Designing a helical minibinder against an AraC/XylS-type protein

The site on this HTH araC/xylS-type domain-containing protein from Oceanicoccus sagamiensis mixed hydrophobic side chains with charged and polar ones. A binder had to cover the greasy surface without burying polar groups that lacked partners.

Target sequence: MLFFIYQKITMTPMTYQQKVKSAIGSTLDFNSLPSQEAVARQLHMSARTLTRRLRAENTSFKQVLDLYIEQMIMPLIDDCQYGIEDVARRSGYATKESFTHAFYRWKGVTPTEYRRRIMLAATG

Starting binder, 68 residues: DEEKEEEIKIYTEQIKKLDKKAKKLKKELKEAKKKGGSKKKYKFIAFFLNFANFKKYEVQLYLAIALQ

Predicted starting complex, target first:
């Protein structure tokens, strides 16, 4: 896996998905979600152009942002020492309800049920 | 070549922002530990500091490739 990622980076240009992910990471305040306009501005293009480029890669700004937030948050959820409400507050979503909807989109269950399933799997 | 130079500028700006973010989080971590705050609170700050440093490393790799 890592070898193929490295080889891809060294032999081909970055995809616009990767450029957006990098830009989100550099602009994301852990208390708020970046706008597509702000990210497009960082990449020196219009939001319209960015939308077109991402559609050519079969994705969207919303989808890339959603995956990025999931990647940032899931380690905190998987490590049961962090309270779900505390993680939700740091997710960049304005409300716990918005966070719960996003989490359901990612995992198909609520954050509480997800942790229950982790605990069951760990006990065997 | 022009696209490559533009990428170098973008990555340089991103590294600068991430470095600033990491420095701010490191300062906040020191303040949280000094005041004897909840271990829970500074664990979050430490996590996000590590995350910011990881992202900076990732962009530094992109920059190194672009400079080849």
């Amino acid at each position: 896996m890592l070898f193929f990622i490295y080889q891809k980076i060294t032999m081909t240009p970055m995809t616009y998905q990767q450029k957006v992910k990098s830009a989100i990471g550099s602009t994301l305040d852990f208390n708020s979600l970046p706008s597509q306009e702000a990210v497009a501005r960082q990449l020196h293009m219009s939001a319209r152009t960015l939308t077109r480029r991402l559609r050519a890669e079969n994705t969207s700004f919303k989808q890339v942002l959603d995956l990025y937030i999931e990647q940032m948050i899931m380690p905190l959820i998987d490590d049961c020492q962090y309270g779900i409400e505390d993680v939700a507050r740091r997710s960049g979503y304005a409300t716990k309800e918005s966070f719960t909807h996003a989490f359901y989109r990612w995992k198909g269950v609520t954050p509480t049920e997800y942790r229950r399933r982790i605990m069951l799997a760990a006990t065997g | 070549d022009e696209e490559k130079e533009e990428e170098i500028k973008i990555y340089t700006e991103q590294i600068k922002k991430l470095d600033k973010k990491a420095k701010k989080l490191k300062k906040e971590l020191k303040e949280a530990k000094k005041k004897g705050g909840s271990k829970k609170k500074y664990k979050f700050i430490a996590f996000f500091l590590n995350f910011a440093n990881f992202k900076k490393y990732e962009v530094q790799l992109y920059l190194a490739i672009a400079l080849q």

The binder's first helix lay along target K19, S22, S26 and H44. Its second presented F44, F47, F48 and F51 to a patch that included target F30, Y68, M72 and L76. All structures and outcomes here came from computer prediction, and none from an assay. Each variant was made from, and compared with, the baseline, meaning the best design up to that point.

1. The variant combining E6→T, K43→T and F47→L ranked far worse. In the baseline, E6 hydrogen-bonded to target H44, K43 did so to target Q81, and F47 rested on target P75 and L76. The variant could not be placed reliably, so its contacts were unknown and no single substitution could be blamed.

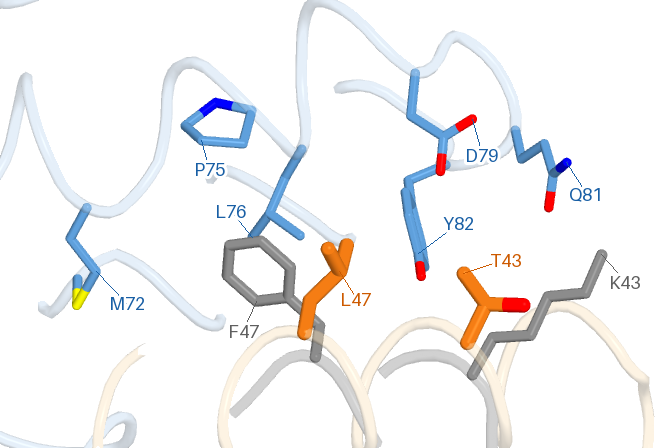
F47→L and K43→T near target P75, L76 and Q81, with old side chains in gray, new ones in orange and target residues in blue. Here and below, any dashes link polar atoms that lie close in one sampled model; the discussion ignores those that don't recur across predictions.

2. F51→L gave a poorer predicted binder. The phenyl ring in helix 2 had lain against target F30, Y68 and M72. No dependable pose emerged for the variant, but leucine may have been too small to replace that flat surface.

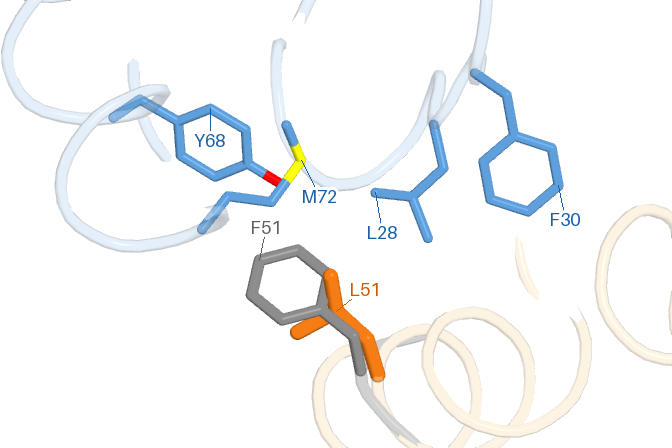
F51→L beside target F30, Y68 and M72.

3. K17→Y was predicted to be damaging. The lysine, in helix 1, had only grazed target S26, T27 and Q42. The variant's placement was uncertain, and such marginal contacts did not explain the loss.

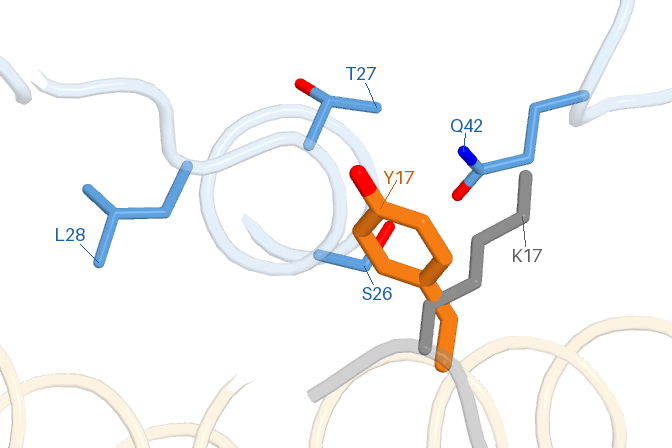
K17→Y beside target S26, T27 and Q42.

4. With F47→H, the design was expected to be a much stronger binder, and it became the baseline. Histidine kept the packing on target P75 and L76 and added a hydrogen bond to the backbone of target M72. A ring able to do both probably suited this spot, although the whole pose also shifted. Binder E28 gained a salt bridge to target R90 and binder K40 engaged target Q81. Meanwhile, binder Y11, K43 and F51 lost their contacts with target M14, Q81 and F30, respectively.

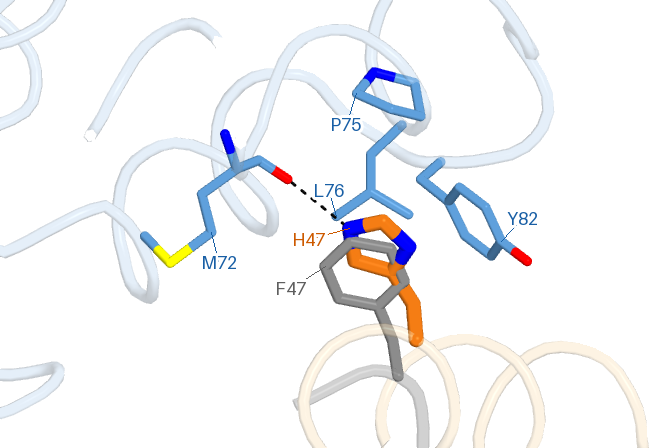
F47→H beside target M72, P75 and L76.

5. Together, F44→V, F51→Y and K55→S were predicted to destabilize the complex. F44 had spanned target L76, Y82, D86, V87 and R90, whereas valine no longer reached L76 or V87. Y51 stayed on target Y68 and M72 but left Q71. S55 gave up the lysine's hydrogen bond to target Q71 and hardly met Y68. Thinner packing along helix 2 was a plausible cause, though the individual effects could not be separated.

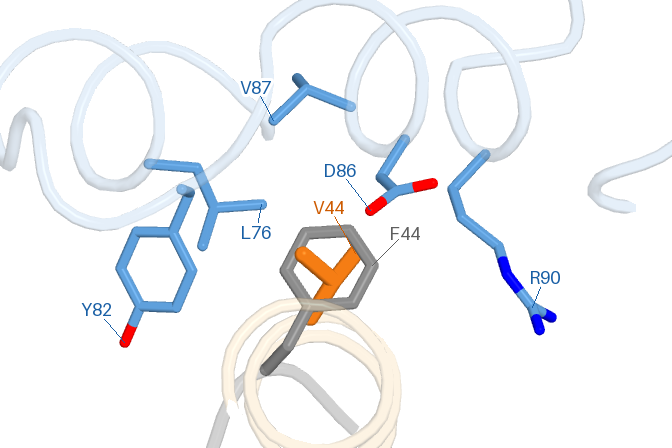
F44→V beside target L76, Y82, D86, V87 and R90.

6. K43→R left the ranking essentially unchanged and was not kept. The lysine had merely brushed target Y82, while arginine formed a salt bridge with target D79 and a hydrogen bond to Q81. Such bonds at an interface edge may do little more than replace bonds to water.

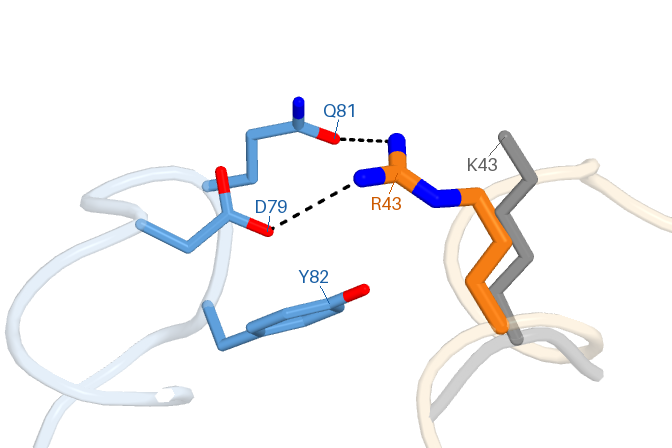
K43→R beside target D79, Q81 and Y82.

7. The pair K21→S and F44→I made a poorer predicted binder. Binder K21 had hydrogen-bonded to the backbone of target G25 and L28, and the short serine made neither bond. Isoleucine held on to target L76, Y82 and D86 but lost V87 and R90. Either loss could have been responsible.

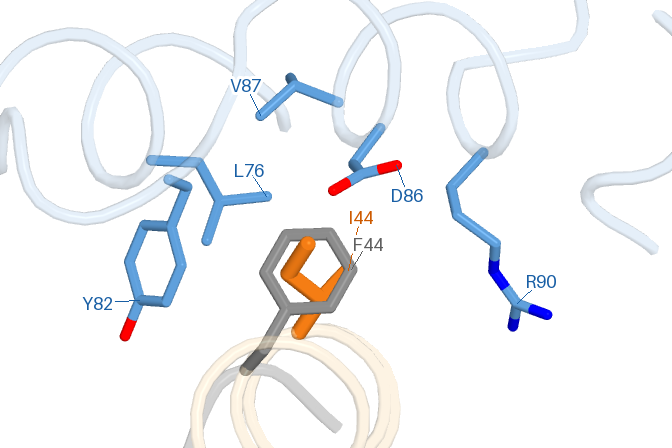
F44→I beside target L76, Y82, D86, V87 and R90.

8. F44→L was predicted to be tolerated, with no gain to displace the baseline. Leucine lost target V87 but still touched L76, Y82, D86 and R90. An aromatic ring therefore seemed dispensable here. Unlike valine and isoleucine, leucine reached both L76 and R90, although those two residues had been tried only alongside other substitutions.

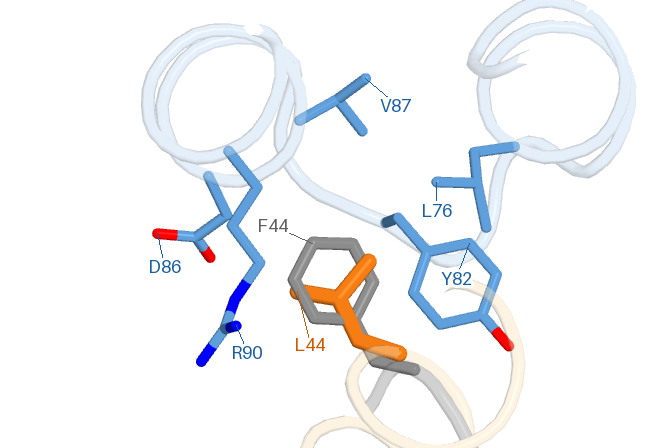
F44→L beside target L76, Y82, D86, V87 and R90.

9. On its own, F51→Y ranked far worse. Phenylalanine had fitted against target Y68, Q71 and M72, and the variant yielded no trustworthy pose. The added hydroxyl may have been hard to accommodate. Tyrosine had been placed here in variant 5, however, with a smaller overall loss, so its cost appeared to depend on the surrounding residues.

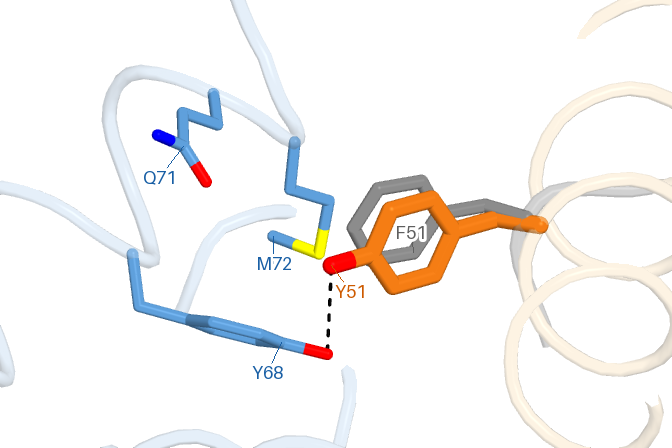
F51→Y beside target Y68, Q71 and M72.

10. I65→L made no appreciable difference to predicted binding, and the baseline stood. Isoleucine, near the end of helix 2, had touched target I9, while leucine found no consistent partner. That contact apparently contributed little.

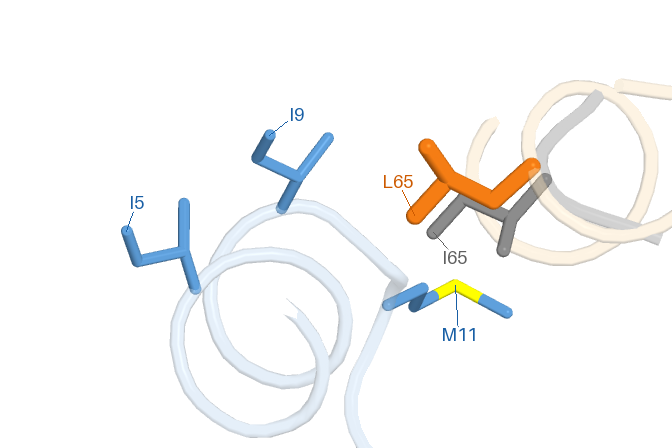
I65→L near target I5, I9 and M11.

11. E7→D with L18→F was predicted to be advantageous, and both were carried forward. Aspartate preserved the salt bridge to target K19, which binder E3 now also reached. Phenylalanine extended the leucine's contact with target S26 to G25. Glycine leaves a helix backbone accessible to a flat ring, which may have helped, but neither substitution was examined alone.

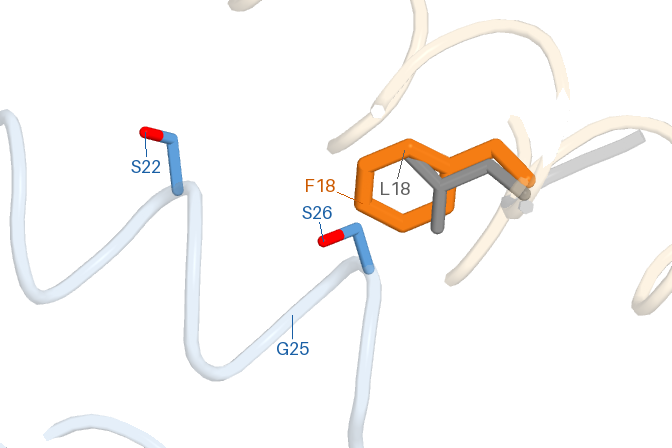
L18→F beside target S22, G25 and S26.

12. The Y62→Q variant ranked level with the baseline and was set aside. Tyrosine had leaned on target M14 and S22. Glutamine left S22 but stayed on M14 and hydrogen-bonded to its backbone. Elsewhere, the bridge from binder E3 to target K19 and the bond from binder Q14 to target S22 disappeared, as did the close approach of binder K55 to target K21. Gains and losses may have cancelled.

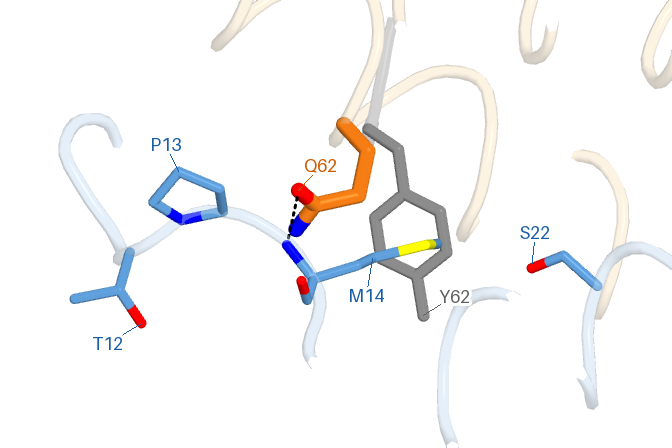
Y62→Q beside target M14 and S22.

13. A design carrying E3→D and K21→F was expected to be a weaker binder. D3 did not maintain the salt bridge to target K19. F21 traded the backbone hydrogen bonds at target G25 and L28 for packing on F30, and binder Q14 lost its bond to target S22. As in variant 7, removing binder K21 accompanied a decline, which suggested a role for its amine without isolating one.

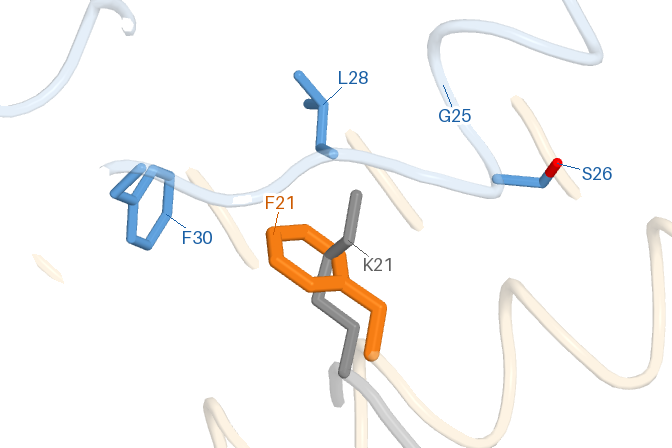
K21→F beside target G25, L28 and F30.

14. I65→L, now on the newer baseline, was again predicted to be neutral and was not adopted. Contact moved from target I9 and T10 to K8, consistent with a loosely constrained end of the helix.

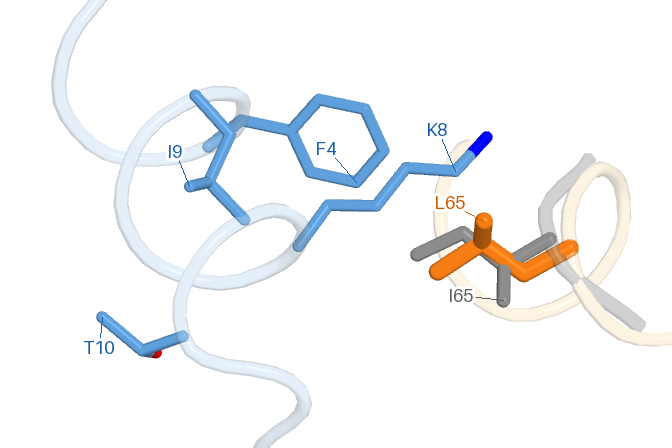
I65→L near target K8, I9 and T10.

15. D7→N, F18→M and L61→K jointly ranked worse. Asparagine reduced the salt bridge with target K19 to a hydrogen bond, and binder E3 lost its bridge too. Methionine still covered target G25 and S26 and added S22. Position 61 went from a faint contact with target Y6 to no consistent one. Binder Y62 gained contacts with target P13 and Q18, and binder K21 with target F30. Weaker charge pairing at K19 was a possible cause, but it was not isolated.

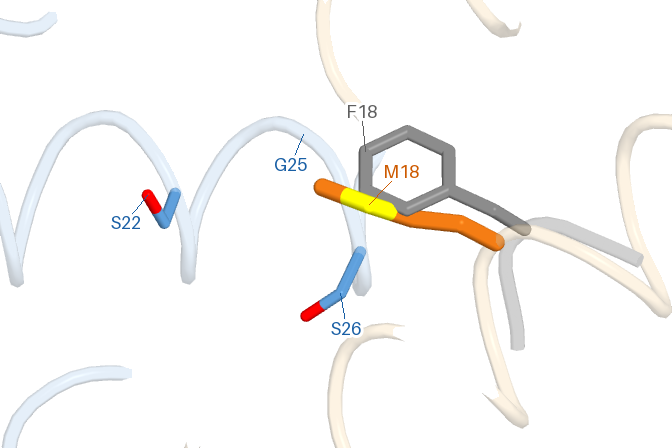
F18→M beside target S22, G25 and S26.

16. Q14→L, K55→D and Y62→V together produced a better predicted binder, which became the baseline. L14 replaced hydrogen bonds to target S22 and Q42 with nonpolar contact on S22 and A23. K55 had sat near the like-charged target K21, whereas D55 formed a salt bridge with it and hydrogen-bonded to target Y68 instead of Q71. V62 retained contact with target M14. Binder E13 gained a hydrogen bond to target H44, while the E3 bridge to target K19 was lost. Turning repulsion into attraction was an appealing explanation, but the credit belonged to the set.

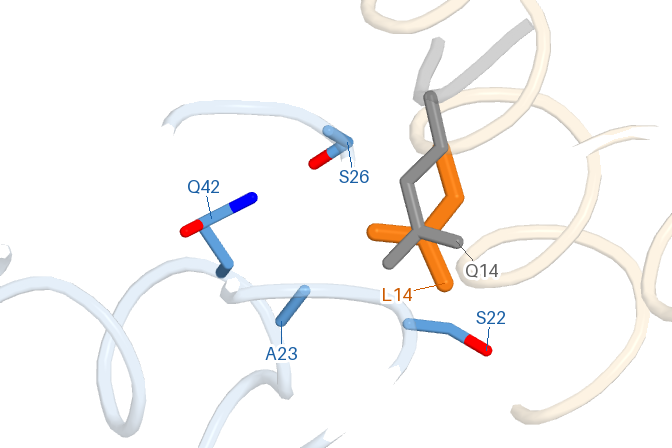
Q14→L beside target S22, A23, S26 and Q42.

The best design overall was variant 16, which carried E7→D, Q14→L, L18→F, F47→H, K55→D and Y62→V. It ranked far better than the start, and its interface was predicted with confidence.

Final binder: DEEKEEDIKIYTELIKKFDKKAKKLKKELKEAKKKGGSKKKYKFIAHFLNFANFDKYEVQLVLAIALQ

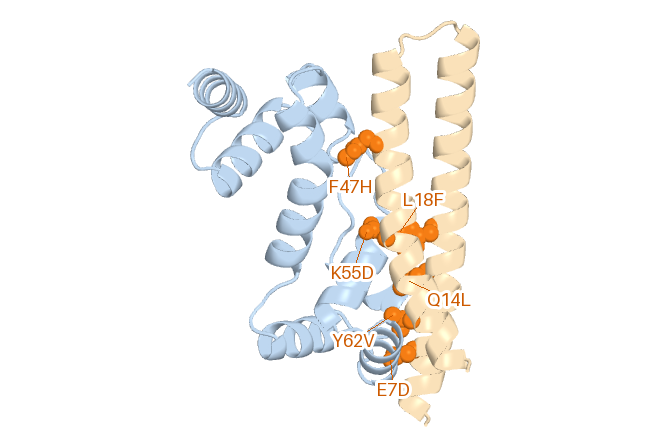
The final complex, with the target in pale blue, the binder in pale orange and side chains that differ from the start as orange spheres.

The predictions favored a hydrophobic center on helix 2 with well-placed polar partners. The clearest preferences were for histidine at binder position 47, bonded to the backbone of target M72, and phenylalanine at 51. Position 44 accepted phenylalanine or leucine, while F48, which covered target F30, M72, L76 and R90, was never varied. Evidence from combined substitutions pointed to acids at binder positions 7 and 55, facing target K19 and K21. It also supported nonpolar side chains at 14 and 18 along the target's S22 to S26 stretch, and lysine at 21 to reach the backbone of target G25. Positions 43, 62 and 65 appeared more permissive. The predictions argued against leucine or tyrosine at 51 and tyrosine at 17, and more tentatively against β-branched residues at 44 and removing the charge at 7 or 21.